User: The target is a HicB-like antitoxin domain-containing protein from Bacillota: MKKYFYPAIFSKEGEVYNVKFIDFDDVFTYGVGFDDAYYMAQDALYAMLPEYKDRLPKPTFNYMDIKVKDGDFITMVELDPVEHEKKMSSKTVNTTVTMPDWLKNLADMKGINFSKLLQESLKNELNLL

The starting binder is a nanobody: EVQLVESGGGLVQAGGSLRLFCAASGFTLSDYTVAWLRQAPGKRREWVALILPDGKAYYADSVKDRFTISRDNAKNTVSLQMNSLKPEDTAIYFCARSGRGTPTLWGQGTQVTVSS

Here is the predicted structure of the unmutated complex.
Amino acid sequence: MKKYFYPAIFSKEGEVYNVKFIDFDDVFTYGVGFDDAYYMAQDALYAMLPEYKDRLPKPTFNYMDIKVKDGDFITMVELDPVEHEKKMSSKTVNTTVTMPDWLKNLADMKGINFSKLLQESLKNELNLL
Amino acid sequence: EVQLVESGGGLVQAGGSLRLFCAASGFTLSDYTVAWLRQAPGKRREWVALILPDGKAYYADSVKDRFTISRDNAKNTVSLQMNSLKPEDTAIYFCARSGRGTPTLWGQGTQVTVSS
Repeated sequence: MKKYFYPAIFSKEGEVYNVKFIDFDDVFTYGVGFDDAYYMAQDALYAMLPEYKDRLPKPTFNYMDIKVKDGDFITMVELDPVEHEKKMSSKTVNTTVTMPDWLKNLADMKGINFSKLLQESLKNELNLL
Repeated sequence: EVQLVESGGGLVQAGGSLRLFCAASGFTLSDYTVAWLRQAPGKRREWVALILPDGKAYYADSVKDRFTISRDNAKNTVSLQMNSLKPEDTAIYFCARSGRGTPTLWGQGTQVTVSS
């Protein structure tokens, strides 16, 4: 999966940074301290990917030409969706699958671990190895 | 289905007051940071105030000491008391649930018009 890069405006008020994106009118988040706000900027982008799918706007790479009010600043936010997903959740979840009886019986006879096989196959399909 | 619905907007004379409400359905609003933002014609949407789950509130400099954000957990609402209103406060006001681990959820907005 590819990485995403979008500039965001950070506005400090006390210890809180409000974050909005130049290329997205409908994304707002905040953080307490800059490092939390940067993480939340990544999180906000990640959460919006399903909403935009193949209609993502082109990033404003020349953001240095954009005027912001005194005290605000713009920086590029890098999102790696795979690394972000790993940070969000590491819990194991259950998924129900169906298959022909004959296949299940043969797999059971051979002692195949369905969960392990499924996870390995998914990682390969997603290019995560 | 999760929703935010704003209400309480209208026309008011300069120096007057309005109270806006943001009602949530389908989720518990007090678990989230809630923000008020506003958009004047031809301008970008700007934040106005926010309130954290622990009740701590923050305000933009332009509204500080005039606006108060608060929660009513029993009604699953957040409100914005706006006092000493100025023509510059004229905008569409939106409430938003901040997206800590979830997409930003927006209401449809409520119009506030402050006449001279």

How does it sit on the target?

Reply: Its CDR3 lies against a target strand and helix. Binder Ala35, Leu37 and Trp106 surround target Phe28, while binder Thr33, Ser98 and Arg100 meet target Tyr30. Binder Trp47, Leu50 and Tyr58 cover the neighbouring strands, around target Glu13, Val16 and Asn18.

Numbering is sequential along each chain and follows no antibody scheme. All structures and outcomes here are predictions, with no measurements behind them.

User: What do the replacements K56Q, S98W and G99Y do?

Reply: Binder Lys56 has no steady contact, Ser98 rests on target Tyr30, and Gly99 grazes target Phe28, Met40 and Asp43. Predicted affinity is essentially unchanged, so the start remains the reference, the best design so far. Trp98 reaches both target rings, but the pose shifts and binder Thr104 loses its hydrogen bond to the target backbone. Gains and losses may cancel.

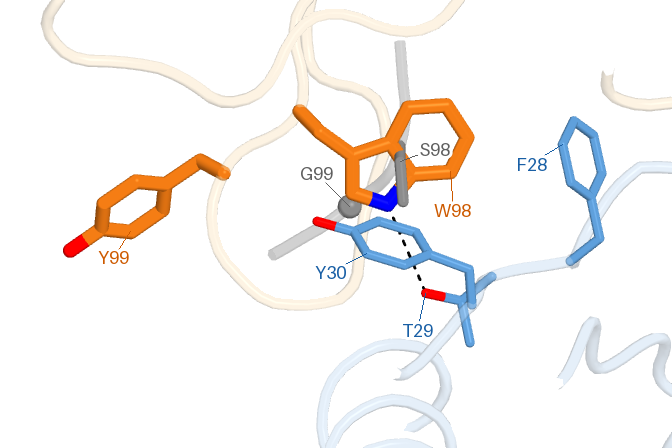
S98W and G99Y beside target Phe28, Thr29 and Tyr30, with old side chains gray, new ones orange and target residues blue. Each close-up shows one of several predicted models, with close polar atoms joined by dashes; the text counts only contacts that most of the models share.

User: What about G99D, G101Q and P103A?

Reply: Besides Gly99's light contacts, the binder's Gly101 backbone hydrogen-bonds to target Asp43, and Pro103 leans on target Ala47. Predicted affinity falls. The pose shifts, Asp99 and Ala103 find no steady partner, and Gln101 only brushes target Met88 and Ser89. Losing those helix contacts probably hurts, as may placing an acid near target Asp43.

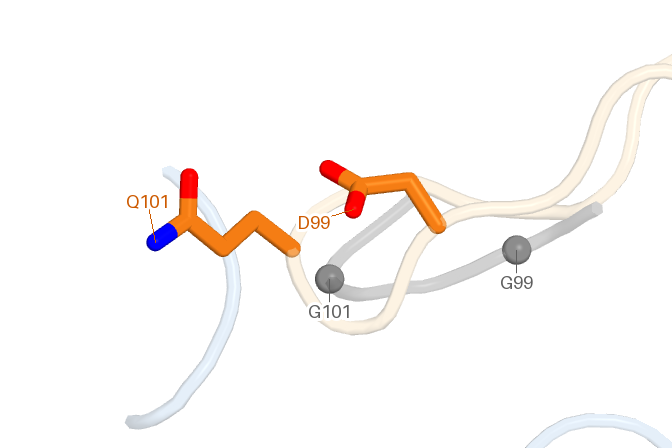
G101Q and G99D, with the old binder laid onto the new pose.

User: And Y58K, R100E and P103D?

Reply: Binder Tyr58 touches target Val16, and Pro103 touches target Ala47. Binder Arg100 lies across target Tyr30 and Met40 and forms a salt bridge with Asp36. Predicted affinity is far lower, and the variant cannot be placed reliably. The new acids plausibly repel the target's acidic helix.

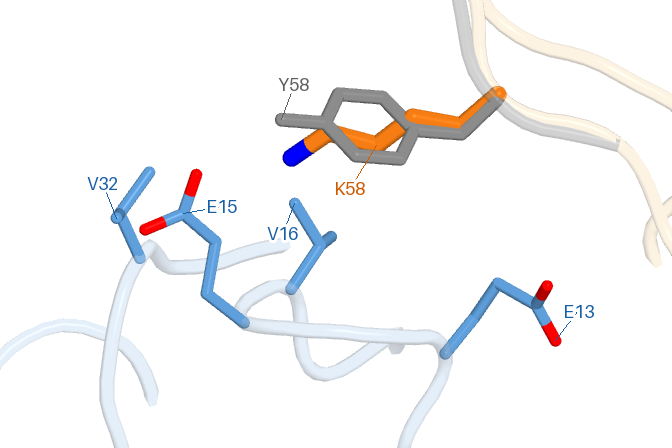
Y58K laid onto the earlier pose, near target Glu13, Glu15 and Val16.

User: How do A35D and G99R fare?

Reply: Both original residues are small and touch target Phe28, Gly99 only faintly. Predicted affinity falls steeply, with no dependable pose. Burying aspartate against an aromatic ring is probably costly, and arginine may be too long for position 99.

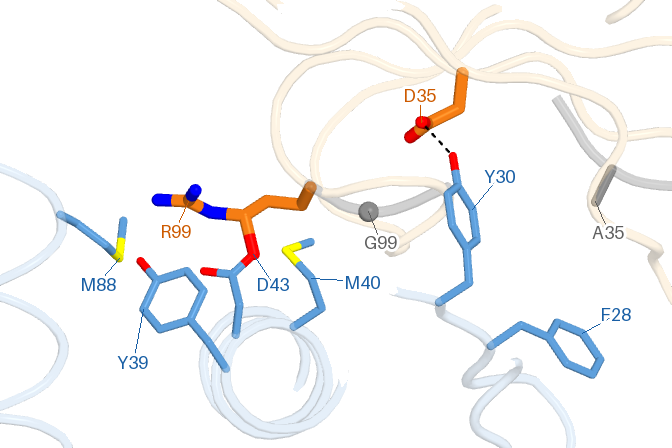
G99R and A35D with target Phe28, Tyr30, Met40 and Asp43.

User: What happens with T33A, G99H and P103K?

Reply: Binder Thr33 hydrogen-bonds to target Tyr30, Gly99 skims the strand and helix, and Pro103 meets target Ala47. Predicted affinity rises, and this variant becomes the reference.

His99 pairs backbone to backbone with target Phe28, and its backbone also bonds to target Thr29. Its ring settles against the helix, hydrogen-bonding to target Asp43 and the Ala44 backbone. Lys103 keeps the contact with target Ala47 and adds a salt bridge to Glu51, while binder Glu46 gains one to target Lys69. Ala33 still touches target Tyr30. These gains seem to outweigh the hydrogen bonds lost at binder positions 33 and 101, though no single replacement can take the credit.

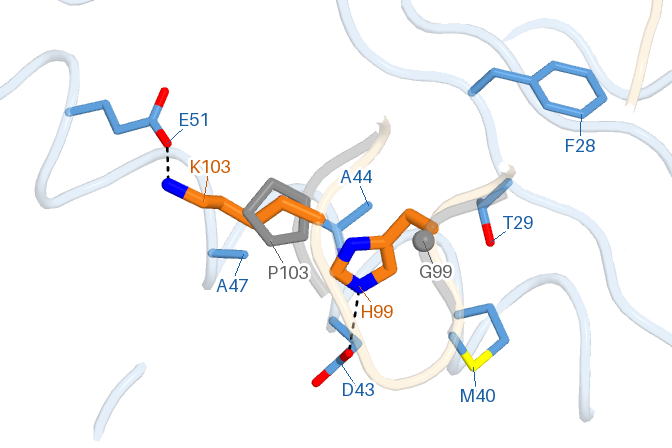
G99H and P103K near target Phe28, Asp43, Ala44 and Glu51, with the old binder laid onto the new pose.

User: What about L50F, L52M and R100L?

Reply: Both binder leucines now touch target Tyr30. So does Arg100, which also bonds to that residue's backbone and pairs with target Asp36. Predicted affinity is much lower, and no trustworthy pose emerges. Leucine cannot supply arginine's polar bonds, and the CDR2 replacements may also disturb the fit.

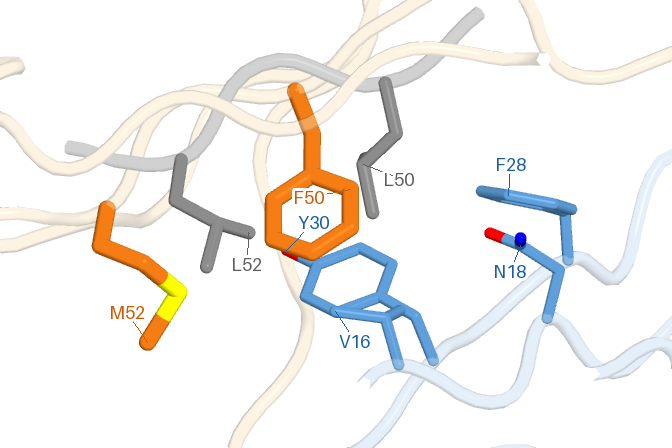
L50F and L52M with target Val16, Asn18, Phe28 and Tyr30.

User: And L52F with R100M?

Reply: Binder Leu52 and Arg100 both lie against target Tyr30. Predicted affinity falls sharply, leaving the pose uncertain. Methionine mimics arginine's long stem but lacks its charged tip, which suggests the tip matters, although Phe52 could also crowd the site.

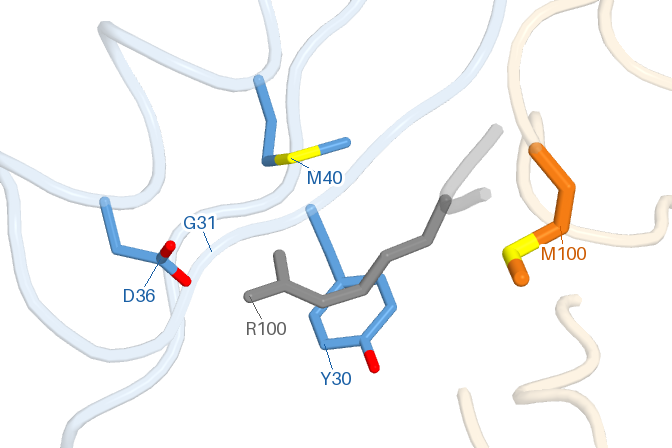
R100M laid onto the earlier pose, beside target Tyr30, Asp36 and Met40.

User: What do S98P and H99W do?

Reply: Binder Ser98 touches target Phe28 and Tyr30, and His99 links the target's strand and helix. Predicted affinity is higher, and both replacements enter the reference. Pro98 adds contact with target Thr29. Trp99 keeps the hydrogen bonds to the strand and target Asp43, loses the one to Ala44, and extends to Ala47. Proline may stiffen the loop in a useful shape, or the larger ring may bury more surface.

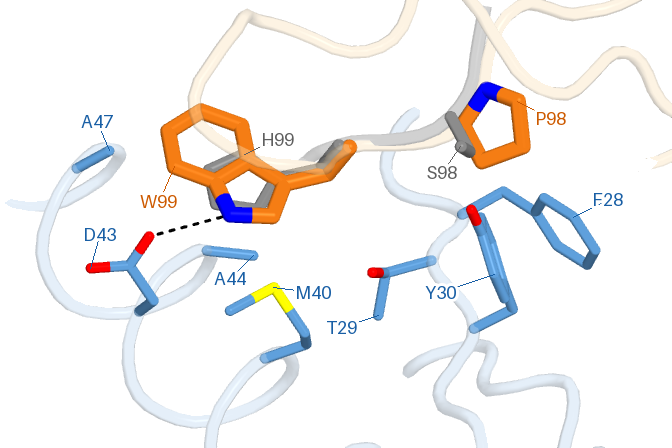
H99W and S98P among target Phe28, Thr29, Tyr30, Asp43 and Ala47.

User: How about L50Y, P98V and R100I?

Reply: All three original binder residues contact target Tyr30, with Arg100 also holding target Asp36. The variant has far lower predicted affinity and no reliable placement. Isoleucine cannot form the salt bridge, and two beta-branched residues may distort the loop around binder Trp99.

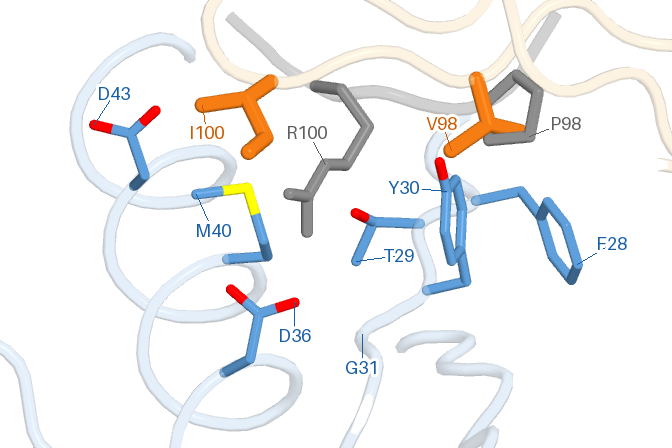
R100I and P98V laid onto the earlier pose, near target Phe28, Tyr30, Asp36 and Met40.

User: What comes of L50K and L52V?

Reply: Both leucines give target Tyr30 a hydrophobic surface to rest on. Predicted affinity falls a long way. The new residues still touch that ring, and Lys50 even hydrogen-bonds to target Asn18, but binder Tyr58 loses its packing against target Glu13 and Glu15. Partly burying a lysine may cost more than the new bond repays.

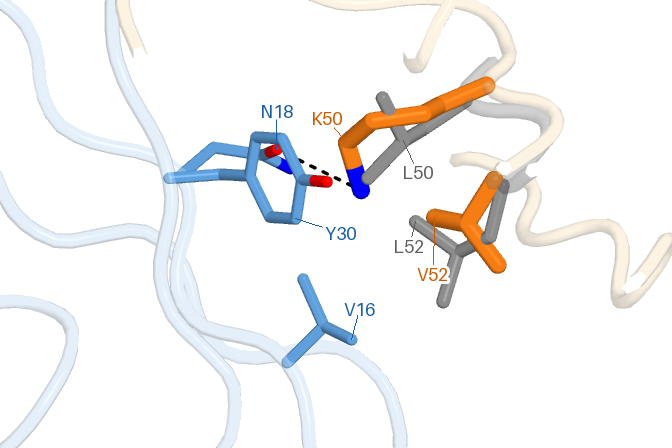
L50K and L52V beside target Val16, Asn18 and Tyr30.

User: And A33L with T104W?

Reply: Binder Ala33 meets target Tyr30, while Thr104 touches target Phe28 and hydrogen-bonds to its backbone. Predicted affinity is much lower, with the pose unresolved. Both replacements add bulk where there is probably little room, and the threonine hydroxyl is gone.

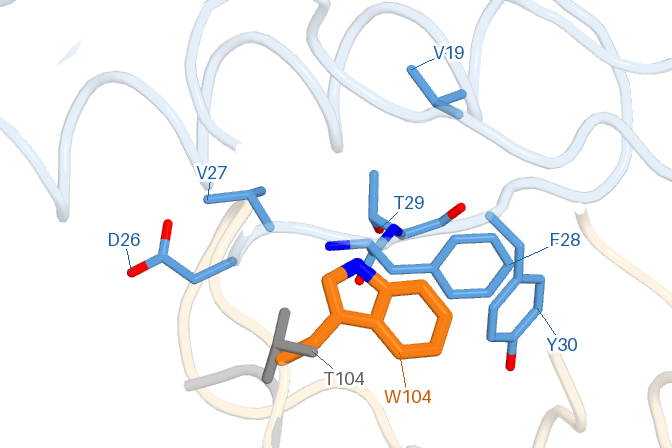
T104W laid onto the earlier pose, by target Asp26, Val27 and Phe28.

User: What about L50I, Y58R and R100P?

Reply: Binder Leu50 and Arg100 adjoin target Tyr30. Binder Tyr58 covers target Glu13, Glu15 and Val16, with a hydrogen bond to Glu15. Predicted affinity falls heavily, and no pose is convincing. Proline removes the charge facing target Asp36 and may bend CDR3, though the other replacements could contribute.

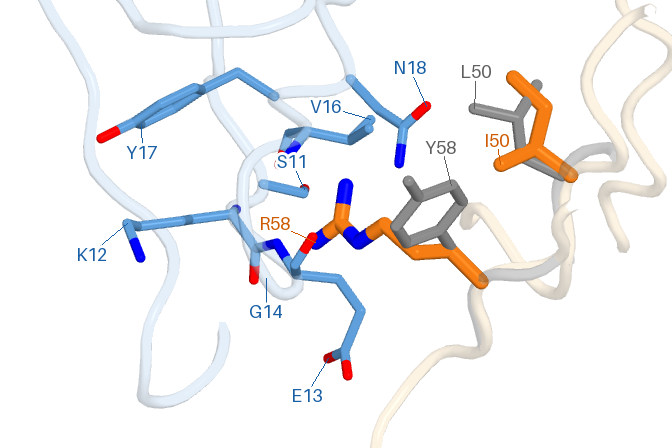
Y58R and L50I laid onto the earlier pose, near target Glu13, Val16 and Asn18.

User: How do A35V, Y59W and W99H fare?

Reply: Binder Ala35 touches target Phe28, Tyr59 grazes target Glu13, and Trp99 spans from the strand to target Ala47. Predicted affinity rises, making this the reference. Val35 stays against target Phe28, and Trp59 remains peripheral. His99 regains the hydrogen bond to target Ala44's backbone, although packing against target Thr29 and Ala47 is reduced. A snugger valine or the restored bond could explain the gain.

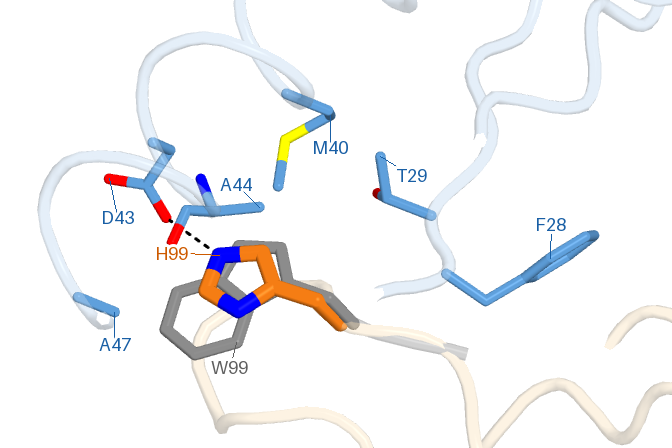
W99H with target Phe28, Thr29, Asp43, Ala44 and Ala47.

User: What happens with A33V, V35T and T104S?

Reply: Binder Ala33 contacts target Tyr30, Val35 contacts target Phe28, and Thr104 bonds to that phenylalanine's backbone. Predicted affinity is far lower. Val33 keeps its contact, but Thr35 scarcely reaches its ring, and Ser104 bonds to target Asp26's backbone instead. Binder Trp106 loses its own bond there, and Leu50 and Leu52 come away from target Tyr30. Together, these modest changes seem to unsettle the fit around both rings.

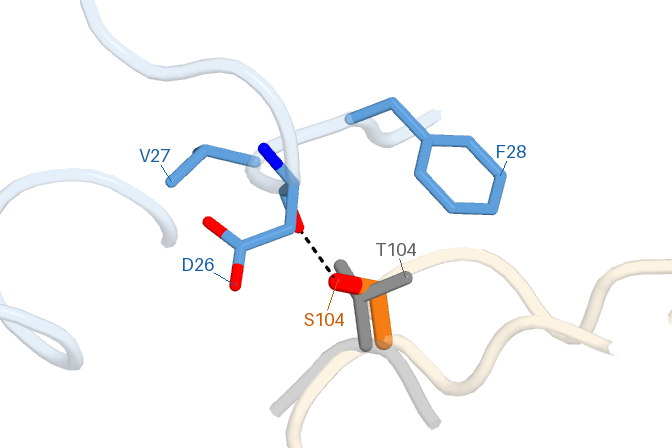
T104S beside target Asp26, Val27 and Phe28.

User: And Y58N, H99F and R100F?

Reply: Binder Tyr58 touches target Glu13 and Val16, His99 bonds to target Asp43 and Ala44, and Arg100 to target Tyr30 and Asp36. Predicted affinity falls greatly. Asn58 keeps the same neighbours, and Phe99 retains the backbone pairing and packs broadly, but Phe100 touches only target Met40. The lost side-chain hydrogen bonds and salt bridge are the likely cost.

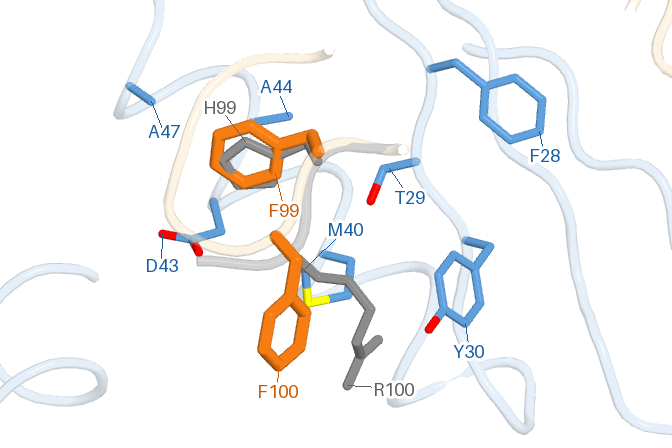
H99F and R100F among target Tyr30, Met40, Asp43 and Ala44.

User: What do A33T, V35A and H99A do?

Reply: Binder Ala33 and Val35 meet target Tyr30 and Phe28 respectively, and His99 bonds to both strand and helix. Predicted affinity is lower. Thr33 recovers its hydrogen bond to target Tyr30, but Ala35 hardly reaches target Phe28. Ala99 keeps the backbone pairing without the bonds to the helix, which suggests the histidine side chain adds something of its own.

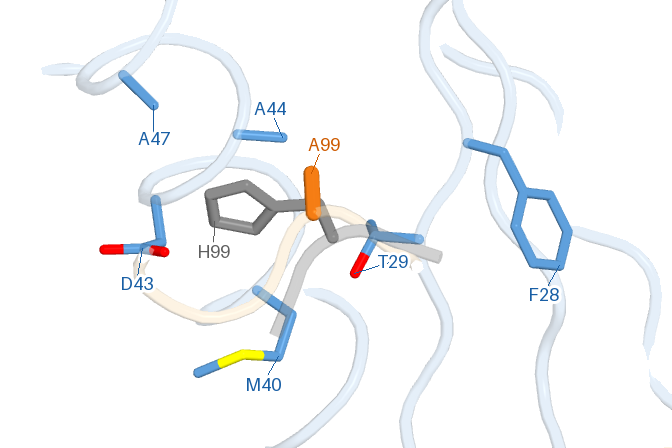
H99A with target Phe28, Thr29, Asp43 and Ala44.

User: How about L50F and G101L?

Reply: Binder Leu50 rests on target Tyr30, and Gly101 brushes target Met40 and Asp43. Predicted affinity falls. Phe50 adds contact with target Val16, while Leu101 has no steady partner. The contacts do not explain the result well; perhaps the loop needs glycine's flexibility.

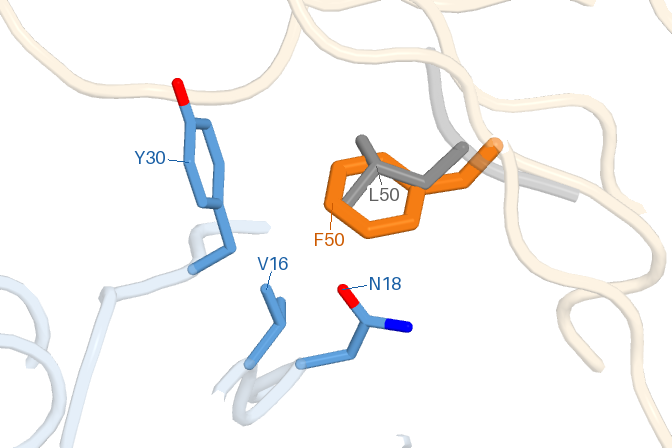
L50F beside target Val16, Asn18 and Tyr30.

User: Which design is best overall?

Reply: The one that emerges from A35V, Y59W and W99H. Relative to the start it carries T33A, A35V, Y59W, S98P, G99H and P103K. Its predicted affinity is far higher, and its interface is modelled with confidence.

Its sequence is: EVQLVESGGGLVQAGGSLRLFCAASGFTLSDYAVVWLRQAPGKRREWVALILPDGKAYWADSVKDRFTISRDNAKNTVSLQMNSLKPEDTAIYFCARPHRGTKTLWGQGTQVTVSS

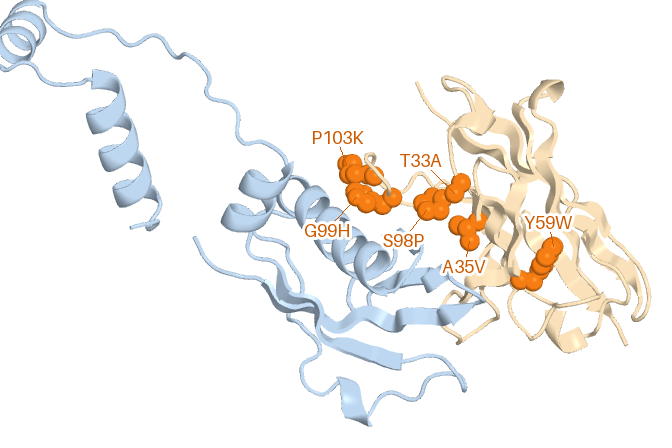
The final complex, with the target pale blue, the binder pale orange and side chains that differ from the start as orange spheres.

User: So what does this target want from a binder?

Reply: The predictions favor a close hydrophobic fit around two rings: binder Val35, Leu37, Trp47 and Trp106 around target Phe28, binder Ala33, Leu50 and Leu52 around target Tyr30, and binder Pro98 touching both. They also favor hydrogen bonds to the target's exposed backbone, from the main chain at binder position 99 and from Thr104 and Trp106.

Along the acidic helix, they favor hydrogen-bond donors and positive charge: histidine or tryptophan at binder position 99 for target Asp43, Arg100 for target Asp36, and Lys103 for target Glu51. Every variant lacking binder Arg100 has far lower predicted affinity, although each carries other replacements too.

With that same caution about combined replacements, the predictions argue against acids in the binder's CDR3 facing the helix, polar residues at 35, large side chains at 33, 101 or 104, and replacing the leucines at 50 and 52.